The target was the bacterial 16S rRNA (guanine(966)-N(2))-methyltransferase RsmD.

Target sequence: MRVISGSAKGSILAGFPGKDIRPTSDRIREAIFSILYSRLGGMAGKKVLDLFAGTGAMGIEALSRGAAEAWFVERSCQAVALIRKNLGHCRLENAARILAEEATASLPLLRGNRFDLIFVDPPYGENFLPPVLTMIDDGGLLSEKGVVCAEGGKKDQVPEAFGSLIRFKMNTYGSTVIHFFCHLPEKD

Starting minibinder: SKKKRIKRSIRRIIRYIRSALILIKMYFELKREGKGSYALEAYLNIIIHLKNEIKEGYKVLKELLQ

The predicted pose of the binder on its target:
């Protein structure tokens, strides 16, 4: 897996031992950022949250493309170490913050912060997206013009709306489904 | 302005109730299907959080109606 664009373009990110190399994951990540650019107008000045961060690939890509900061949430000590290693390799550590917490436990701790871009990539097939999206809305974590980019499996049940969050796009790539949410305009 | 705050408080409580009911339904569906305890725990924790927000919303509403 490599950084596709920006200041760290071409950097190879360390992964978990024994993990399959999937050429299509780079293509999916490129497609995601193409959609995000058309919606957000670019990464410059943006504040990013990478929930279920894993190796940090999504947050690191955003930082490489010019995001002002990215917060990485990951409970696994092994994954936290990988995120730190990858940030250092890309020379992006100064714009990063790592929260070593389980994702749903982290959401109350993040209240008061507003993110322009939130990545949510939980384990597939467990239907994690509904409670996480509910908490993102409840906590006011998404900025007014922000986007939530949520990954799930084909069998996950994901409602179209969570309070003020509404899905505006849904793309399928094999067994992977990418859901994009934004705020509905307030009418009152 | 007090009338607007009361309306806003009621809408917030209703929104929390709706969200909690959706998650409760999905929680029991996942439990019936034998899904892993990690996902079920996440659902339960968020449902409990929403319950507490409903209780706090009711307290705020009571104070506004005095």
């Amino acid at each position: 897996m490599r950084v596709i664009s920006g200041s760290a373009k071409g950097s190879i990110l360390a992964g978990f031992p024994g993990k399959d190399i999937r050429p299509t994951s780079d293509r999916i990540r490129e497609a995601i950022f193409s959609i995000l650019y058309s919606r957000l107008g670019g990464m410059a000045g943006k504040k990013v949250l990478d929930l279920f961060a894993g190796t940090g690939a999504m947050g690191i890509e955003a930082l490489s493309r010019g995001a002002a900061e990215a917060w990485f949430v990951e409970r696994s000590c092994q994954a936290v170490a990988l995120i730190r290693k990858n940030l250092g390799h890309c020379r992006l550590e100064n714009a990063a913050r790592i929260l070593a917490e389980e994702a749903t436990a982290s959401l109350p701790l993040l209240r008061g912060n507003r993110f322009d871009l939130i990545f949510v990539d939980p384990p597939y097939g467990e239907n994690f997206l509904p409670p996480v999206l509910t908490m993102i809305d409840d906590g006011g974590l998404l900025s007014e013009k922000g986007v939530v980019c949520a990954e799930g499996g084909k069998k996950d049940q994901v409602p179209e709306a969570f309070g003020s969050l509404i899905r505006f796009k849904m793309n399928t790539y094999g067994s992977t489904v990418i859901h994009f949410f934004c705020h509905l305009p307030e009418k009152d | 302005s007090k009338k607007k705050r009361i309306k806003r408080s009621i809408r917030r409580i209703i929104r929390y109730i709706r969200s909690a009911l959706i998650l409760i339904k999905m929680y029991f569906e996942l439990k019936r299907e034998g899904k892993g305890s990690y996902a079920l725990e996440a659902y339960l924790n968020i449902i409990i959080h929403l319950k507490n927000e409903i209780k706090e919303g009711y307290k705020v509403l009571k104070e506004l109606l005095q």

Every structure and binding effect described here was computed, and none was measured.

The first round put S19N into helix 1 of the starting binder, and with it in place, predicted binding stayed level. Ser19 had only grazed the target's Thr134, whereas asparagine lay against it and hydrogen-bonded to Asp137 and the Gly163 backbone. The binder's Tyr16 meanwhile lost its hydrogen bond to Asp138, which may have offset the gain. The starting design remained the template.

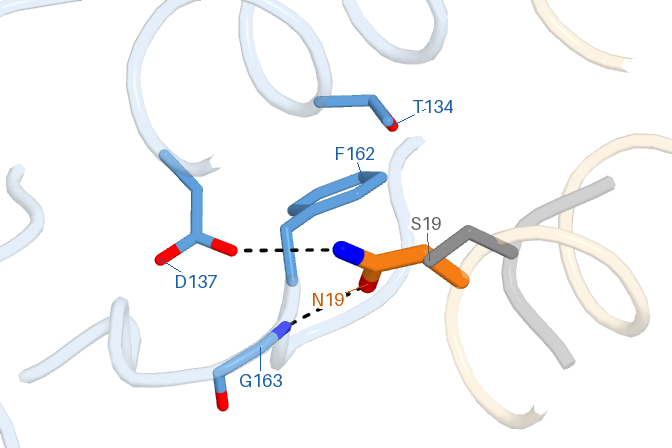
S19N beside target Thr134, Asp137 and Gly163, with the old side chain gray, the new one orange and target residues blue. Dashes in these pictures mark polar contacts in a single prediction; a bond that most other predictions lack is treated as absent in the text.

Round two combined R11N, G36A and L50Q, and the computed verdict was detrimental. The variant could not be placed reliably on the target. Of the original residues, only Leu50 had made substantial contact, against the target's Thr134. Making it polar could have hurt, as could stiffening the loop at Gly36, but the effects were inseparable and all were dropped.

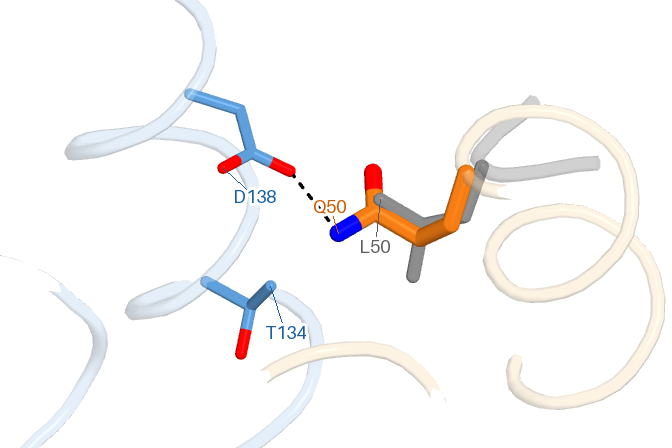
L50Q with target Thr134 and Asp138.

In the presence of L23F, L30V and Y43F, modelled binding appeared diminished, again without a dependable pose. Leu23 had nestled against the target's Pro130, Pro131 and Thr134, Leu30 had touched Asn127, and Tyr43 had hydrogen-bonded to the Asn127 backbone. Crowding at position 23 and loss of the tyrosine hydroxyl were both plausible causes. The template stood.

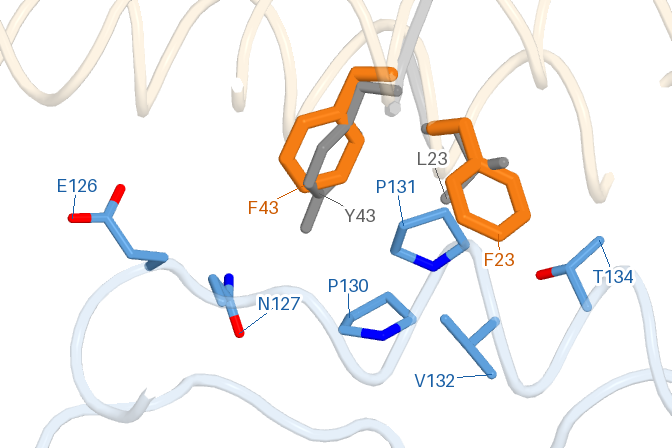
L23F and Y43F, laid onto the earlier pose, near target Asn127, Pro130, Pro131 and Thr134.

With H49F in helix 2, predicted binding rose sharply. His49 had rested on the target's Met135 and hydrogen-bonded to Asp138, while phenylalanine lay against Leu107, Arg111, Asp138 and Gly139. A larger, nonpolar ring probably suited this patch of aliphatic side-chain carbon and exposed backbone. Asp138 also found new partners in the binder, a salt bridge from Arg15 and a hydrogen bond from Ser19. This variant became the template.

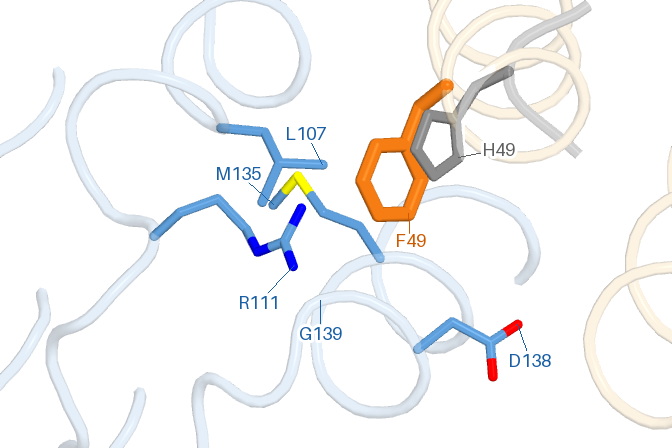
H49F among target Leu107, Arg111, Met135, Asp138 and Gly139.

Round five tried A39R, and the prediction was strongly detrimental. Ala39, in helix 2, had sat against the target's Glu126 and Phe128. Arginine might have paired with that glutamate, yet no convincing pose emerged, suggesting that a long, charged side chain fitted poorly there. The swap was discarded.

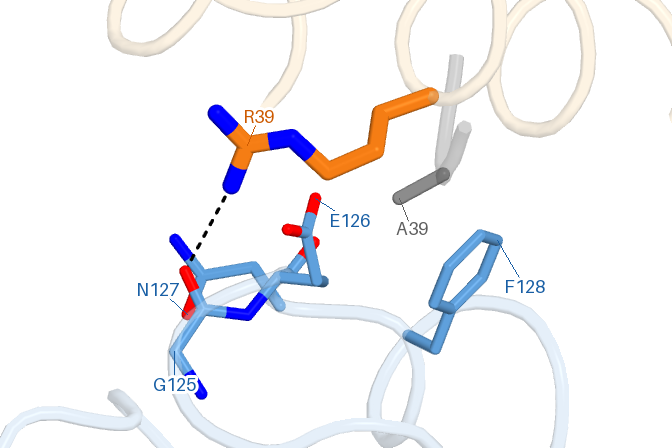
A39R beside target Glu126 and Phe128.

In the presence of M26L, modelled binding appeared greatly diminished. Met26, in helix 1, had leaned on the target's Pro130, and leucine kept that contact while adding Gln157 and Pro159. However, the binder's Arg15 and Ser19 lost their bonds to Asp138, and Leu30 left Asn127. The branched side chain may have nudged the helix out of its preferred seating, so methionine stayed.

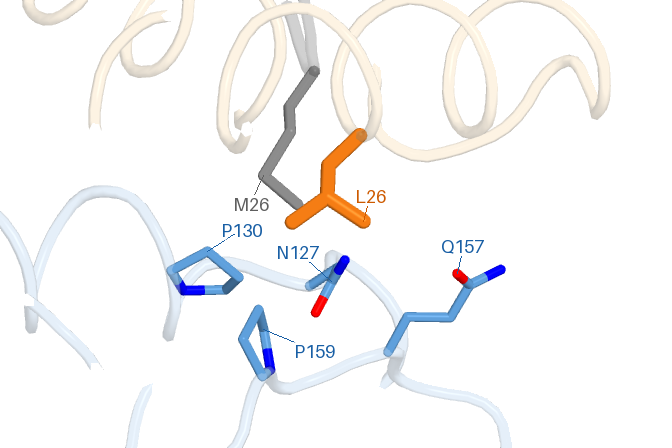
M26L with target Pro130, Gln157 and Pro159.

With R15N in place, predicted binding fell steeply and the pose became uncertain. Arg15 had formed salt bridges from helix 1 to the target's Asp137 and Asp138. Asparagine is shorter and neutral, and presumably could neither reach nor balance that acidic pair. The template kept its arginine.

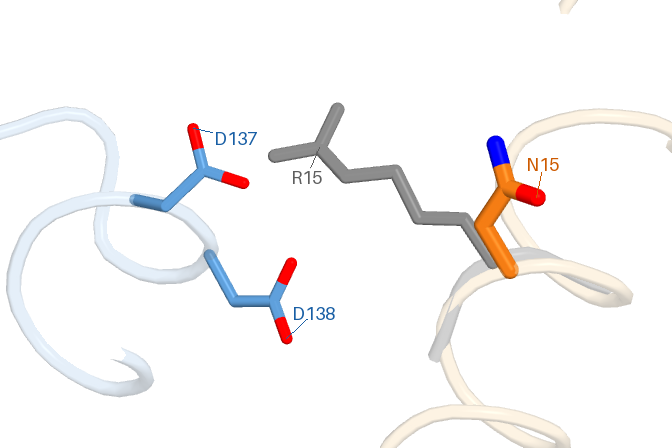
R15N, laid onto the earlier pose, opposite target Asp137 and Asp138.

Round eight brought together R15H, L23I and A39R, with a computed verdict of strongly detrimental and no reliable pose. The set removed Arg15's salt bridges, put a beta-branched residue against the target's prolines, and repeated a swap that had failed alone. It therefore said little about L23I itself, and nothing was kept.

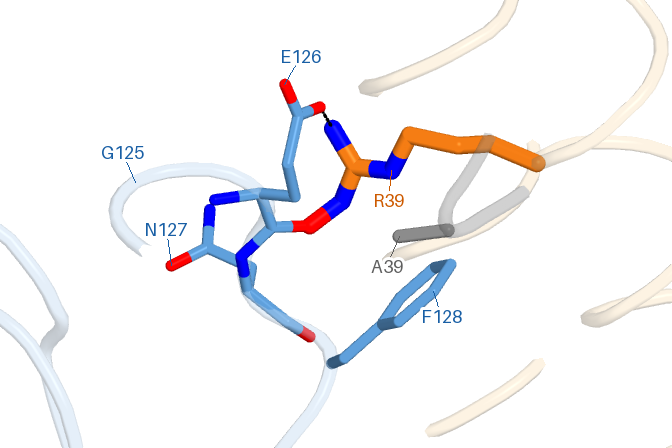
A39R, one of this round's swaps, near target Glu126 and Phe128.

In the presence of Y16R, A39I and I46A, modelled binding appeared enhanced. Arg16 lay against the target's Asp138, as tyrosine had, and added a salt bridge. Ile39 kept alanine's contacts with Glu126 and Phe128. Ala46 retained Pro131 and Met135 but gave up Thr104 and Thr134. The binder's Phe49 now left Leu107 and reached Pro108 and Met135, and Leu50 regained Thr134, perhaps because the smaller residue at 46 let helix 2 settle. No single swap could be credited, and all three entered the template.

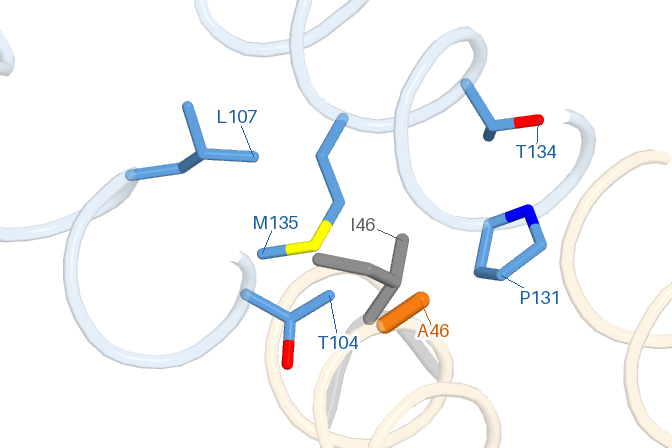
I46A among target Thr104, Pro131, Thr134 and Met135.

With R15Q, Y38W and A46R in place, predicted binding dropped heavily and the binder shifted on the target. Gln15 made no lasting contact in place of the salt bridges. Tyr38 had lain against the target's Arg75, Glu102 and Phe128, but tryptophan merely brushed Thr134. Arg46 spread across Thr104, Phe128, Pro131 and Met135, bringing bulk and charge to a largely nonpolar surface. Any of these might have displaced the binder, and none was carried forward.

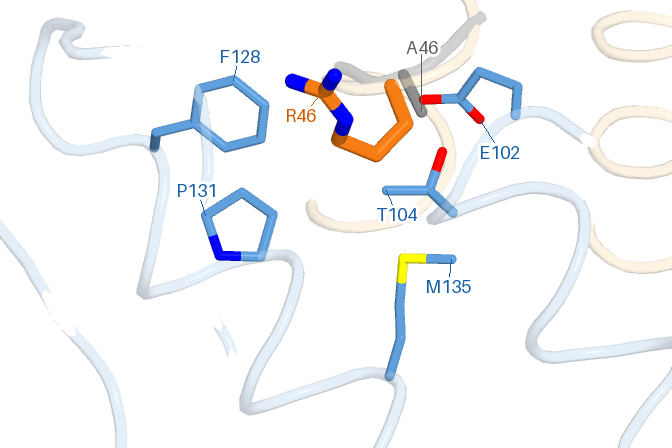
A46R with target Thr104, Phe128, Pro131 and Met135, the old binder laid onto the new pose.

Round eleven tested R16M, which was predicted to be inconsequential. Methionine still rested on the target's Asp138 without the salt bridge, and the binder's Arg12 picked up a hydrogen bond to that residue's backbone. Charge at position 16 thus seemed dispensable, although the template kept Arg16.

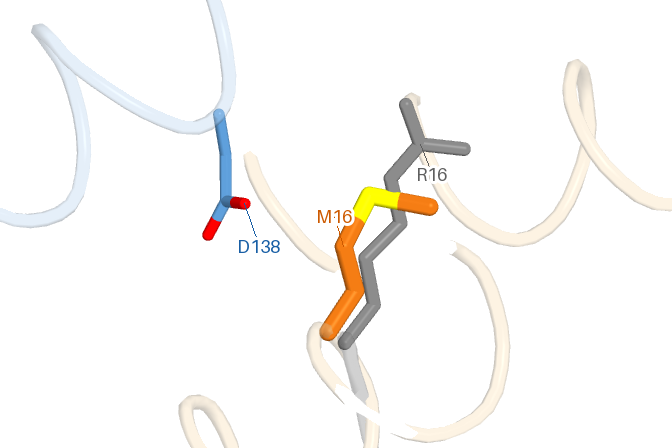
R16M against target Asp138.

In the presence of E53N, modelled binding appeared enhanced. Glu53, in helix 2, had formed a salt bridge with the target's Arg111 but also sat close to the negative charge of Asp138. Asparagine gave up the bridge and hydrogen-bonded to Asp138 instead. Relieving the repulsion apparently outweighed both that loss and the loss of Arg15's bridge to Asp138. This became the template.

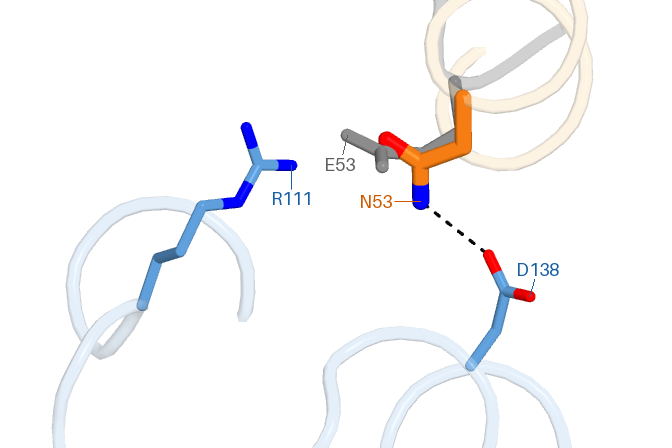
E53N with target Arg111 and Asp138.

With M26A, K35L and N45H in place, predicted binding fell a long way, and no trustworthy pose remained. Met26 had covered the target's Pro130, Asn45 had hydrogen-bonded to Thr104, and Lys35, in the loop, had only skimmed Gly125. Shortening the methionine or putting a ring against Thr104 seemed the likelier culprits, though neither was isolated. The set was dropped.

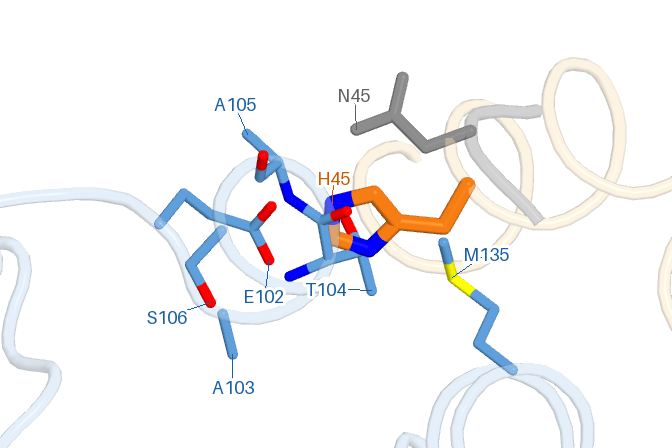
N45H, laid onto the earlier pose, near target Glu102, Thr104 and Ala105.

Round fourteen tried L30S, and the computed verdict was strongly detrimental. Neither the template's leucine nor the serine held a steady target contact, and the binder even gained contacts with Gly125 and Asn127 elsewhere, so the interface did not explain the result. Leu30, which was retained, may have helped to stabilize helix 1 or its packing within the binder.

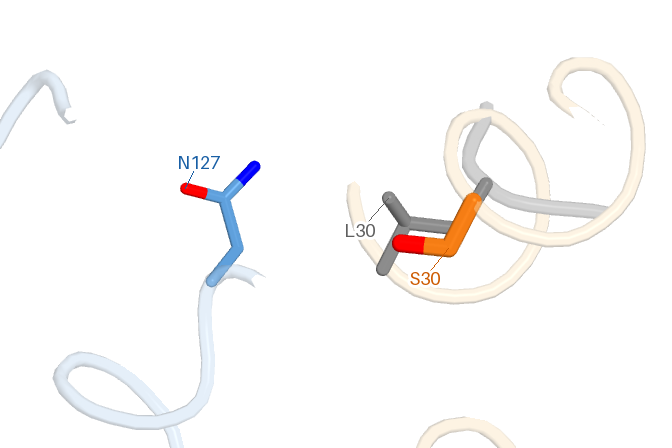
L30S near target Asn127.

In the presence of R16Q, modelled binding appeared unaffected. Glutamine stayed against the target's Asp138 and replaced the salt bridge with a hydrogen bond. As with methionine, a long neutral side chain served about as well as arginine, and the template was unchanged.

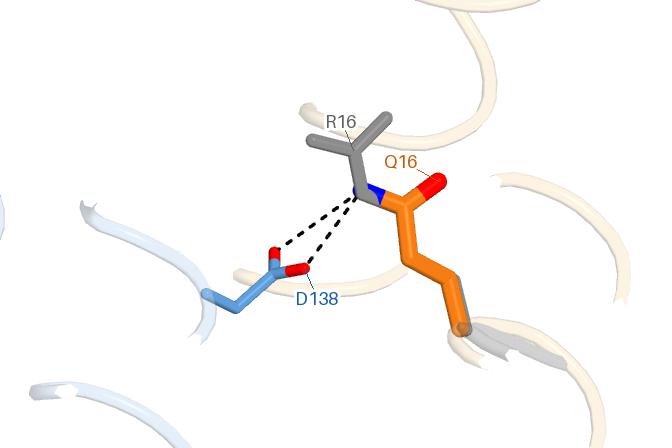
R16Q against target Asp138.

The best design was the template from round twelve, carrying Y16R, A39I, I46A, H49F and E53N. It was predicted to bind far better than the start, with a confidently modelled interface.

Final sequence: SKKKRIKRSIRRIIRRIRSALILIKMYFELKREGKGSYILEAYLNAIIFLKNNIKEGYKVLKELLQ

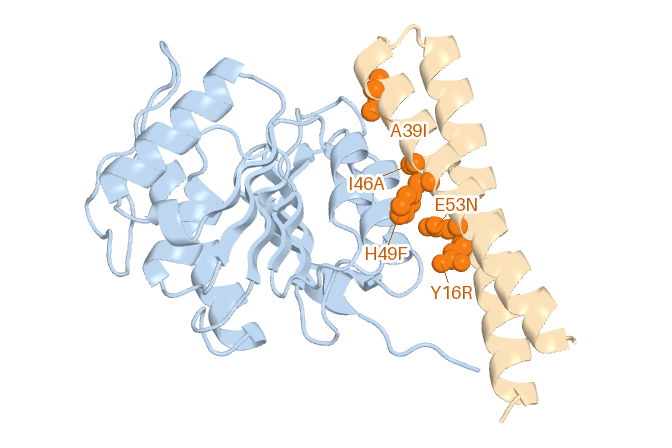
The final complex, with the target pale blue, the binder pale orange and side chains that differ from the start shown as orange spheres.

Taken together, the predictions favored nonpolar cover for the target's Phe128, Pro130, Pro131, Thr134 and Met135. The binder supplied it through Leu23 and Met26 on helix 1 and Tyr38, Ile39, Ala42, Ala46 and Leu50 on helix 2, with hydrogen bonds from Tyr43 to the Asn127 backbone and from Asn45 to Thr104. The clearest gain came from phenylalanine at 49, beside the target's Pro108, Met135 and Gly139.

Around the target's acidic Asp137 and Asp138, the predictions preferred a neutral hydrogen-bond donor to glutamate at binder position 53, and accepted arginine, methionine or glutamine at 16. They also favored arginine at 15: every variant that replaced it fared much worse, although it was not among the final design's main contacts. The swaps to avoid, on the same computed evidence, were arginine at 39, leucine at 26 despite its extra contacts, and serine at 30, a position that mattered even without a steady hold on the target.